# Fitting a minibinder to 15-hydroxyprostaglandin dehydrogenase

A protein surface that mixes hydrophobic and charged side chains sets a binder two tasks: it must cover the nonpolar groups, and it must leave the charges with either water or a suitable partner. The site considered here, on the NAD(+)-dependent 15-hydroxyprostaglandin dehydrogenase of Ditrysia, is such a surface. Its helices and loops carry isoleucine, leucine and aromatic residues among lysines and arginines.

Target sequence: MAEVLTDKVIVITGAAEGIGYAIADSFLEKNPKAVIILDINEKLGAESAQTLNSKYGGKKAVYIKCDVTTDLEAVSKEIFDRYKTVDVLVNNAGITDEKLVRKTVALNVTAVLEWTFKFWEHMRKDKGGNGGTIINVSSICGYRRDQFLPVYKATKHAVMGFTRTIGHTFNYDLTGVRVVALCPGFTKTSLASKDRITVDPAIIRHYINYMKNTCPWQNPDSVGKAAAEVYEKGASGTAWEIEGGKPIVEVP

Starting minibinder, 91 residues: LKKYSVDVADLDFDNDEEVEATVKEALKQMRELVEILKKGGKKVLKEASDQFEDLILDMIIMVQFSEVVDKYADEYKAIEKDYREVIKALQ

This is the structural model for those sequences.
Amino acid sequence: MAEVLTDKVIVITGAAEGIGYAIADSFLEKNPKAVIILDINEKLGAESAQTLNSKYGGKKAVYIKCDVTTDLEAVSKEIFDRYKTVDVLVNNAGITDEKLVRKTVALNVTAVLEWTFKFWEHMRKDKGGNGGTIINVSSICGYRRDQFLPVYKATKHAVMGFTRTIGHTFNYDLTGVRVVALCPGFTKTSLASKDRITVDPAIIRHYINYMKNTCPWQNPDSVGKAAAEVYEKGASGTAWEIEGGKPIVEVP
Amino acid sequence: LKKYSVDVADLDFDNDEEVEATVKEALKQMRELVEILKKGGKKVLKEASDQFEDLILDMIIMVQFSEVVDKYADEYKAIEKDYREVIKALQ
Repeated sequence: MAEVLTDKVIVITGAAEGIGYAIADSFLEKNPKAVIILDINEKLGAESAQTLNSKYGGKKAVYIKCDVTTDLEAVSKEIFDRYKTVDVLVNNAGITDEKLVRKTVALNVTAVLEWTFKFWEHMRKDKGGNGGTIINVSSICGYRRDQFLPVYKATKHAVMGFTRTIGHTFNYDLTGVRVVALCPGFTKTSLASKDRITVDPAIIRHYINYMKNTCPWQNPDSVGKAAAEVYEKGASGTAWEIEGGKPIVEVP
Repeated sequence: LKKYSVDVADLDFDNDEEVEATVKEALKQMRELVEILKKGGKKVLKEASDQFEDLILDMIIMVQFSEVVDKYADEYKAIEKDYREVIKALQ
């Protein structure tokens, strides 16, 4: 079923830079009503919204400072009061830090689940909403196996399990809320990113070698275009891989 | 076209001075490649852009293991912007 982004109100977490920014950029190309850029980095977030508004005209890109681990109630209330209907949520905020287990789980898992439930409840047709779509940004690390990034992989596997369950056809038929996953491979993000990978010193050389010589890297714009395509055609409860800039593939 | 590279795989990420020297060298090489692209145009496009993209990857890798790289974020951003504008003009 082809969905359209025209005239839609879209919320994207972690959208000041990297993948989140590329998704905002790709969605703005489809002439939505608004793209709300949520990010903890106020300077970068305001700059990114301004850049996008200059690129597409108007004032459709709107920045709101947001820590997804603490600000859900205040920020969601502000958004719902201002826009009334939210059509799309993209849960993209996250980190990669193998030393910060609790923070990584809080950002990559707990926040995703809580933000999903808050917006899902607001959207659901069986409780007076208009339906909607939630895109959870997982990773190829959400289903692939190797010797690297055990904390990160655990969190991305959790997002896959959650997405497939809450997005199950039965739940979609009940609520009118489609929930899908976008699963990027390794993506060249800016150095302004706050993502720090801390790995066991015994494996650092092996991880660097893997990153340099094995991974099919891609630019963030490939991921942004993939998100728009997943929005247009992804069935509820499905997950979609975007790796090496290749066409998207459904994850079995 | 000479080979532009830095050695990230053997870098001691606990040695801030060594990391900083490698970051500065990478940025210097990236600036040189932008100038090569400006002067040589389409003739050097593939080779120079491939090497620039390799250095981008080195910078992305280094930032994951060292906070020292943060000092150079604005300089890197300016160089990458210049590179992207040059590449766009050559296509």

The structures and changes in binding described here are all computed, not measured. Each variant is made from the current lead, the best design up to that point, and is compared with it. Residues numbered up to 91 belong to the binder, and those with higher numbers to the target.

## The binder's loop and central helix

The predicted outcome for A9L+V63L, compared with the starting design, is a wash. In the loop before helix 1, A9 only grazes target R205 and I208, whereas leucine rests against both and reaches N209. Neighboring V8 also picks up target K212. On the central helix 2, position 63 keeps its contact with target L191 but loses a backbone hydrogen bond to R196. The gains and the loss may offset each other, and the starting design remains the current lead.

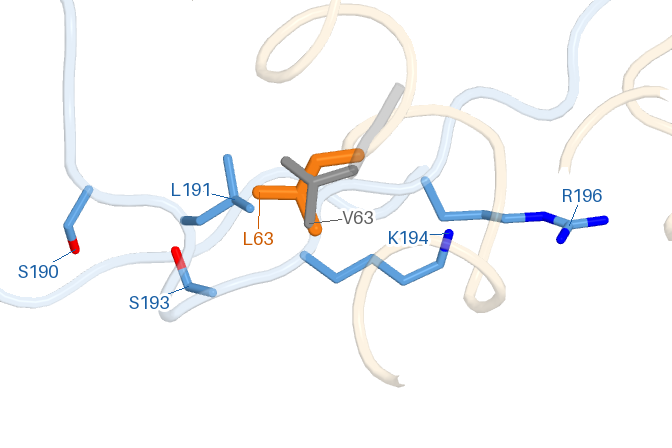
V63L is shown near target L191, S193 and R196, with the old side chain in gray, the new one in orange and target residues in blue. In every panel, a dashed line is a polar contact in that particular model; only those that persist from model to model count as bonds in the text.

Relative to the current lead, L57W+M59F is predicted to bind worse. Both positions lie on helix 2, where L57 meets target W217 and M59 meets target L191. The variant cannot be placed reliably on the target, so its contacts are unknown. Two aromatic rings may be too bulky here, although neither replacement can be blamed individually.

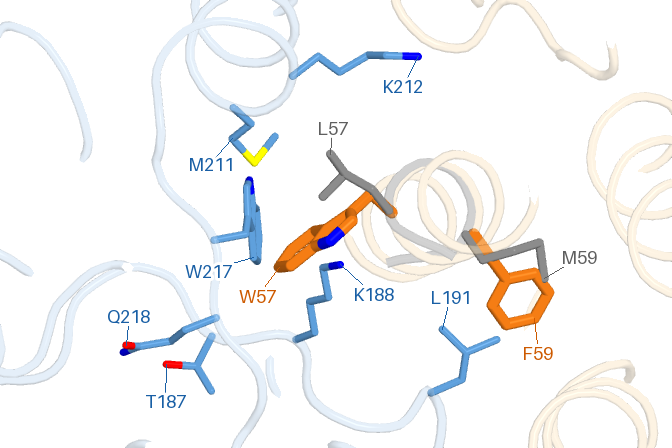
L57W+M59F is laid onto the earlier design's pose, near target K188, L191 and W217.

The I61L+V69I variant keeps about the same predicted affinity. I61, on helix 2, touches target I208, M211 and K212, while its isomer leucine retains only the last two. On helix 3, position 69 loses a marginal contact with target L191. Elsewhere, binder F13 gains target I204 and binder F65 loses M211. The packing seems to be redistributed without net benefit, and neither replacement is kept.

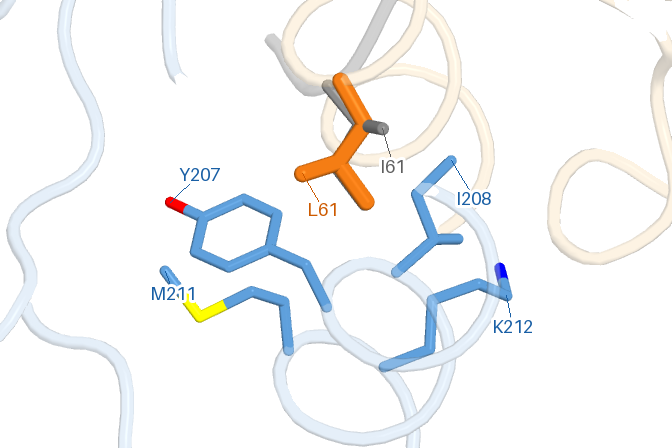
I61L is shown beside target Y207, I208, M211 and K212.

## Helix 1

In the E32L+V34I variant, the binder's modelled hold on the target is essentially unchanged. One replacement removes a charge and the other adds a carbon, but neither of these helix 1 positions makes a lasting target contact before or after. That probably explains the indifference, and the current lead stands.

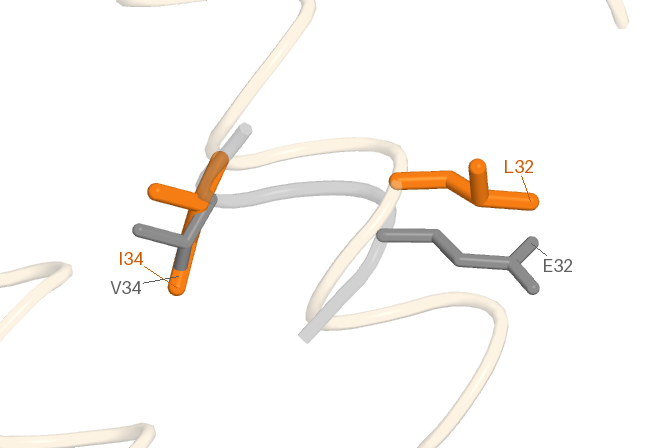
E32L+V34I is shown with no target residue close enough to be drawn.

## Helix 2 and the turn into helix 3

At first assessment, F65L+V69M seems neutral for predicted binding. The ring of F65, on helix 2, spans target I204, Y207, I208 and M211, whereas leucine only brushes I197, V199 and I204. Binder F13 also loses target I208. In exchange, the longer methionine at 69 settles against target L191, and binder Q64 forms a hydrogen bond to Y207. These additions may compensate for the missing ring, but the pair is not carried forward.

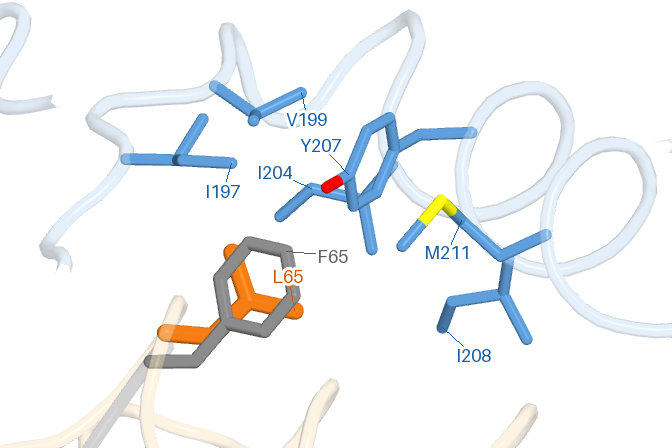
F65L is shown among target I197, I204, Y207, I208 and M211.

M59R+Q64S is expected to leave the binder attached about as tightly as before. Arginine preserves methionine's contact with target L191, adds A192, and donates hydrogen bonds to the backbone of L191 and S193, as its long stem and polar tip allow. Serine at 64 stays against target I197, now with a hydrogen bond between the two backbones. Binder I56 and E80 also engage L191, while V63 loses it and F65 loses target M211. New hydrogen bonds must repay the cost of displacing water, which may be why the current lead is not surpassed.

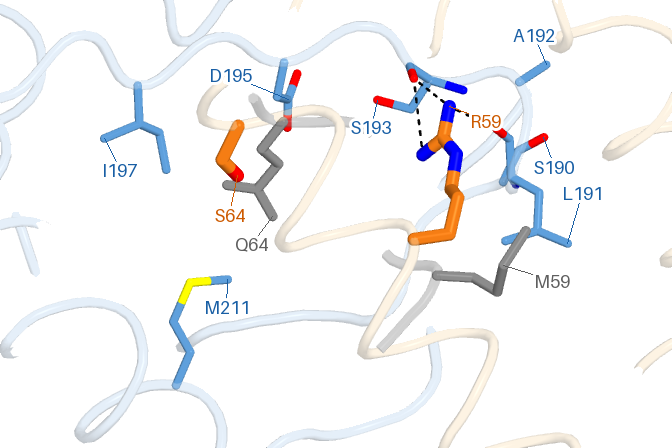
M59R+Q64S is shown with target L191, A192, S193 and I197.

Against the current lead, the computed result for F65Y is a draw. The added hydroxyl accompanies a change of partners: the ring keeps target I204 and I208, gives up Y207 and M211, and gains I197. This hydrophobic patch appears broad enough to accept more than one arrangement. Phenylalanine stays.

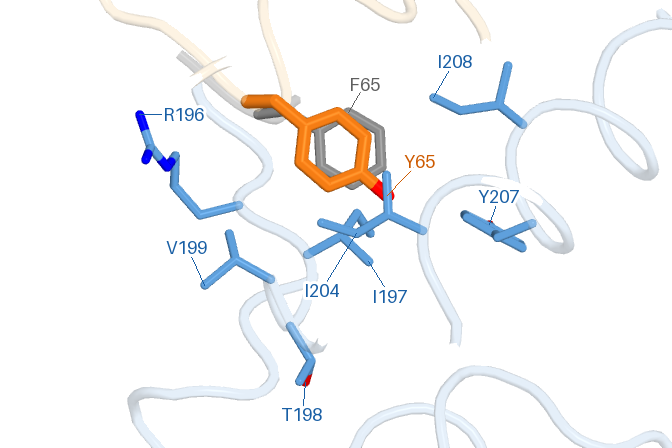
F65Y is shown near target I197, I204, Y207 and I208.

Compared with the current lead, I60T is predicted to bind about the same. Isoleucine on helix 2 lies against target K188 and W217, while the smaller, more polar threonine only skims T189. The contacts do not explain why losing this packing costs so little. Isoleucine is retained.

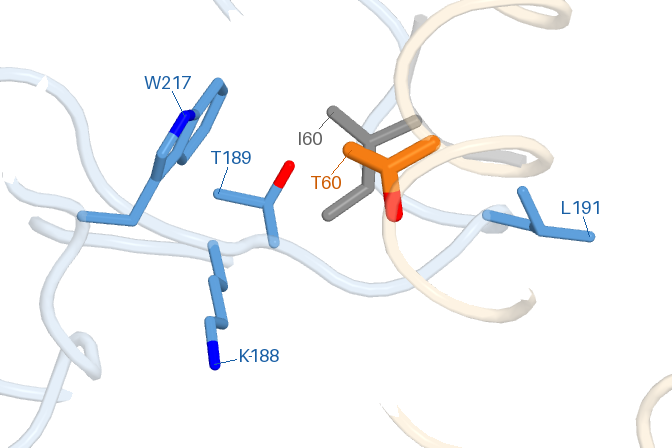
I60T is shown near target K188, T189 and W217.

## Helix 3 and the target loop around L191

The D70L variant gains predicted affinity. Aspartate on helix 3 forms a salt bridge with target R196, whereas leucine sits against A192, and binder F13 additionally reaches target I204. A salt bridge near solvent is often worth little because both charges are already well hydrated, so a nonpolar contact may be the better bargain here. As the only replacement, D70L takes the credit, and this variant becomes the current lead.

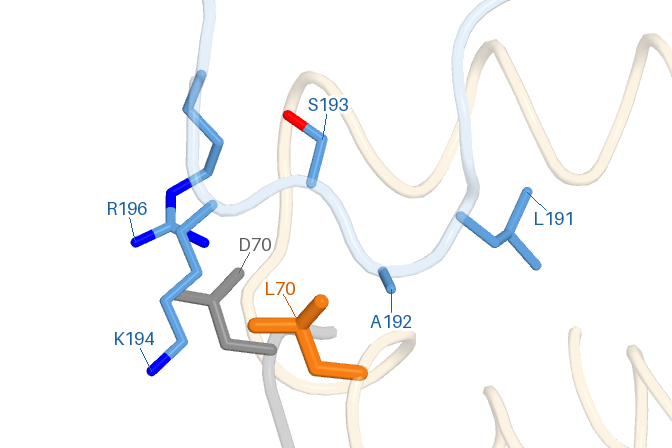
D70L is shown beside target A192, K194 and R196.

In the D10E+L70D variant, the modelled hold on the target is weaker. Lengthening the loop residue D10 to glutamate turns its salt bridge with target R205 into a glancing contact. The restored aspartate at 70 leaves target A192 and pairs with K194, and binder F13 loses I204. Undoing D70L plausibly accounts for some of the decline, though D10E may contribute. The current lead keeps D10 and L70.

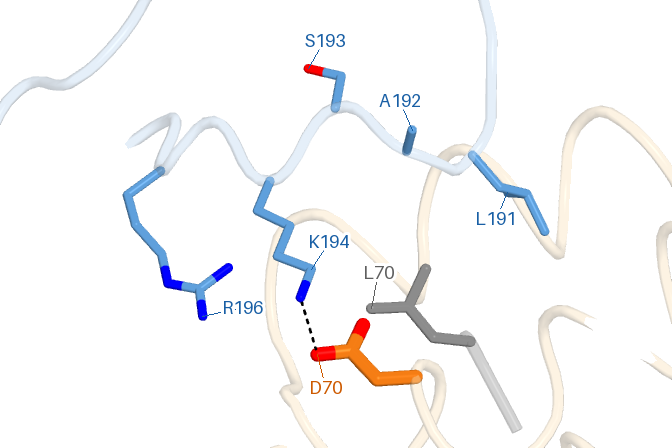
L70D is shown beside target A192, K194 and R196.

A first look at F65L+Y76W suggests that it hurts predicted binding. In the current lead, F65 touches target I197, Y207, I208 and M211, and leucine holds only Y207 and I208. Tryptophan at 76, on helix 3, meets target L191 as tyrosine does. Binder Q64 gains a hydrogen bond to Y207 and A73 reaches L191, but M59 loses L191 and I61 loses I208. Since F65L is tolerated alongside V69M, the missing ring is not a sufficient explanation, and the bulkier tryptophan may matter too. Both replacements are set aside.

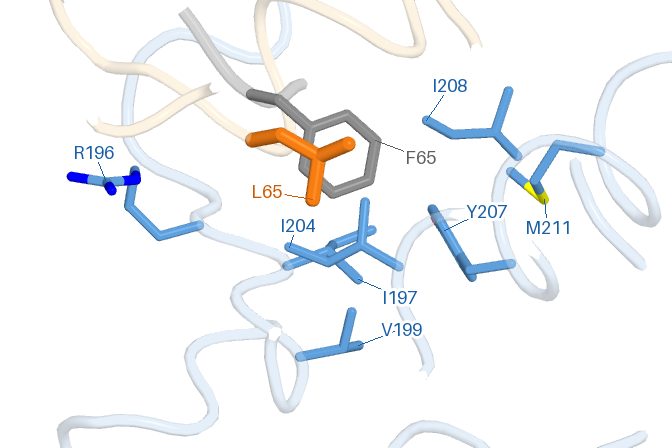
F65L is shown among target I197, Y207, I208 and M211.

## Around target K188, W217 and N219

F13Y+L57V is expected to make the binder grip the target more tightly. In the loop, tyrosine at 13 keeps target I208 but lets go of I204, and binder V8 loses I208. On helix 2, valine at 57 retains target W217 and adds K188, which neighboring I56 now touches as well. A compact side chain may let the helix settle against the lysine's hydrocarbon stem, a reading consistent with the poorer result for the pair containing L57W. Neither replacement is tested alone, and both enter the current lead alongside D70L.

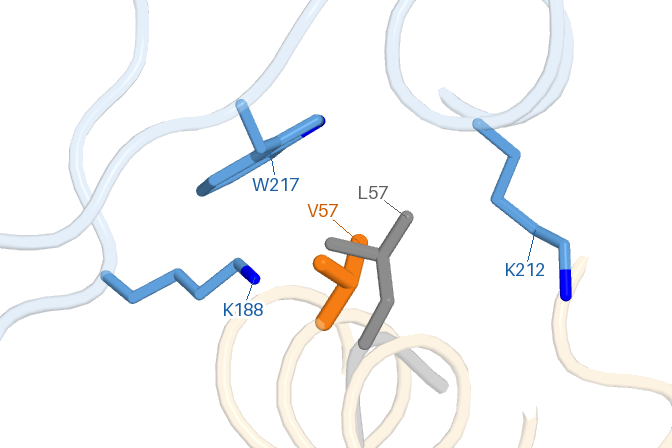
L57V is shown with target K188, K212 and W217.

The predicted outcome for I60W+R84T, set against this new lead, is a large loss. Tryptophan at 60 still touches target K188 but trades W217 for T189. Binder V57 loses K188, although Y13 gains target I204. On helix 3, threonine at 84 gives up arginine's hydrogen bond to target N219. The large ring may disturb the fit of helix 2, but its effect cannot be separated from that of the lost bond. The variant is dropped.

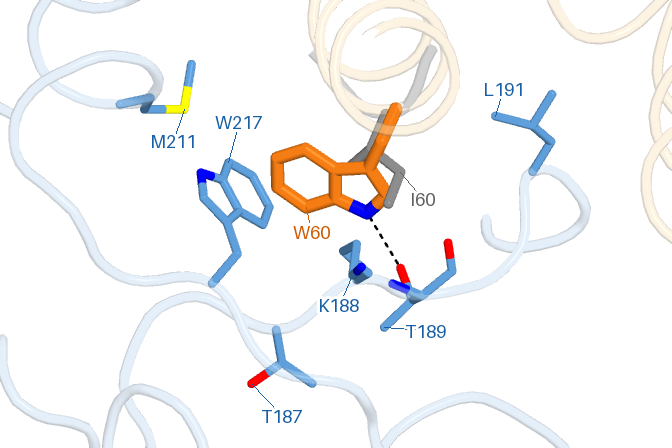
I60W is shown near target K188, T189 and W217.

Relative to the current lead, Q64L+R84E is predicted to bind less well. Leucine at 64 preserves both the packing and the backbone hydrogen bond with target I197 and adds M211, while binder Y13 gains I204. Glutamate at 84 reverses the charge and has no lasting contact with target N219. Because position 64 loses no contact, R84E is the likelier cause, though this remains an inference. Neither replacement is adopted.

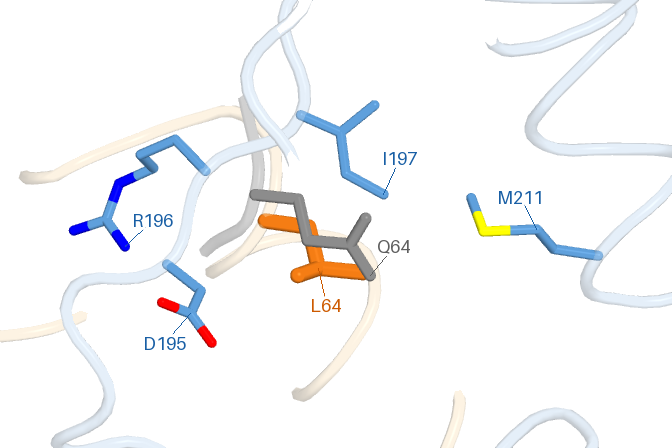
Q64L is shown near target R196, I197 and M211.

The L70A+R84N variant loses predicted affinity. In the current lead, L70 only grazes target L191, and alanine makes no persistent contact at all. Asparagine at 84 can form hydrogen bonds but appears too short to reach target N219. Threonine, glutamate and asparagine at 84 all accompany losses, which points to a role for arginine, although each comes with a second replacement. L70 and R84 stay.

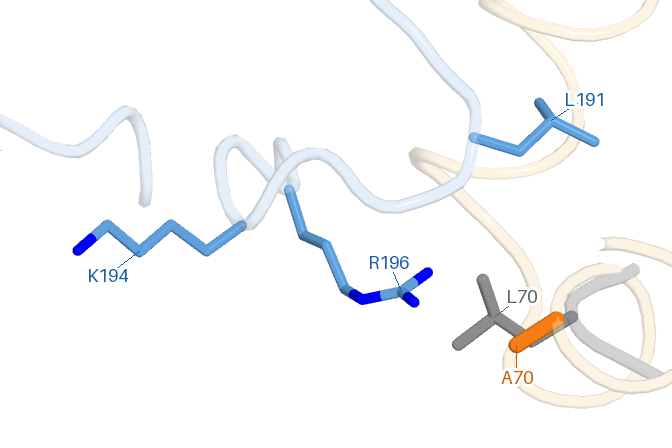
L70A is shown with target L191, K194 and R196.

In the E53R variant, the computed hold on the target is far weaker. Glutamate on helix 2 forms a salt bridge with target K188, and arginine puts a positive charge beside that same lysine. Turning attraction into repulsion is the likely reason for so large an effect from one replacement. The current lead keeps E53.

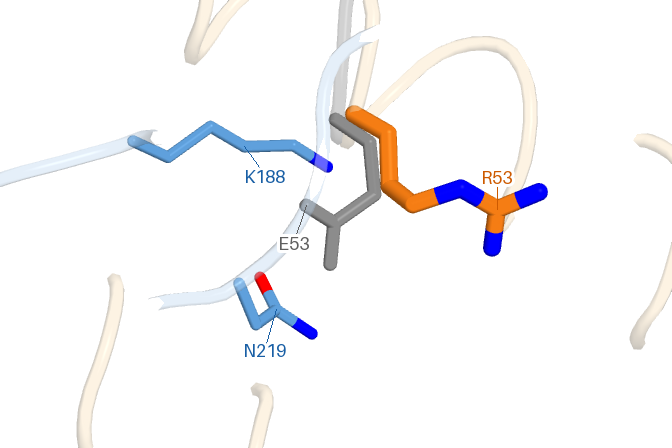
E53R is shown near target K188 and N219.

## Around target I208 and A192

On assessment, A9V+V63S seems to help predicted binding. In the current lead, A9 touches only target I208, while valine extends the loop's contact to N209 and K212. Serine at 63 keeps target L191, adds A192 and forms a hydrogen bond to the A192 backbone. A branched nonpolar group plausibly suits the target helix, and a small hydroxyl the accessible backbone of the target loop. Their separate contributions are unknown, and both are carried forward.

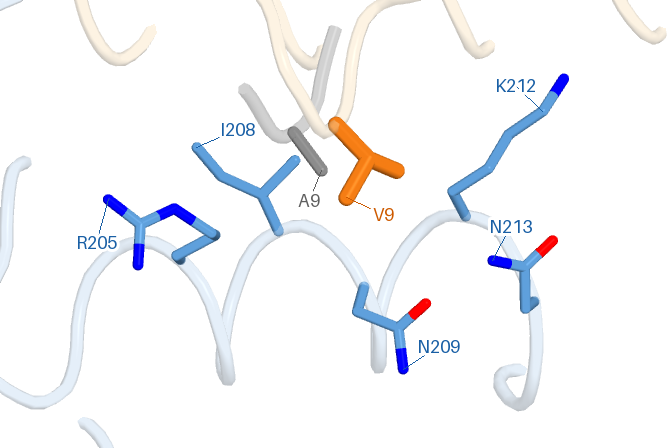
A9V is shown beside target I208, N209 and K212.

## The whole interface

The best design overall is A9V+F13Y+L57V+V63S+D70L. It is predicted to bind far better than the starting design, and its interface is modelled with confidence.

Final sequence: LKKYSVDVVDLDYDNDEEVEATVKEALKQMRELVEILKKGGKKVLKEASDQFEDLIVDMIIMSQFSEVVLKYADEYKAIEKDYREVIKALQ

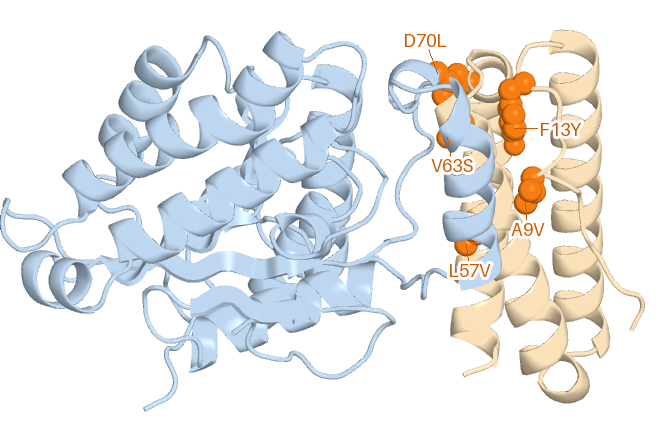
The final complex is shown with the target in pale blue, the binder in pale orange and the side chains that differ from the start as orange spheres.

The predictions favor a binder that covers three neighboring areas. On the target helix around I208, they favor nonpolar and aromatic side chains: binder V9 and Y13 from the loop, and I61 and F65 from helix 2, with D58 pairing with target K212. Position 65 accepts tyrosine about as well as phenylalanine. At target K188 and W217, they favor compact aliphatic residues at binder positions 56, 57 and 60, together with an acid at 53. Along the target loop from L191 to S193, they favor leucine over aspartate at binder position 70, with a small hydrogen-bonding residue at 63 and Y76 against L191. Arginine at 84 seems worth keeping, although its bond to target N219 is not among the final design's steady contacts.

The predictions argue most clearly against a positive charge at binder position 53. With less certainty, because the replacements come in pairs, they also disfavor bulky aromatic rings at 57, 59 and 60. Overall they favor side chains of fitting size and compatible charge, since extra contacts alone often leave predicted binding where it is.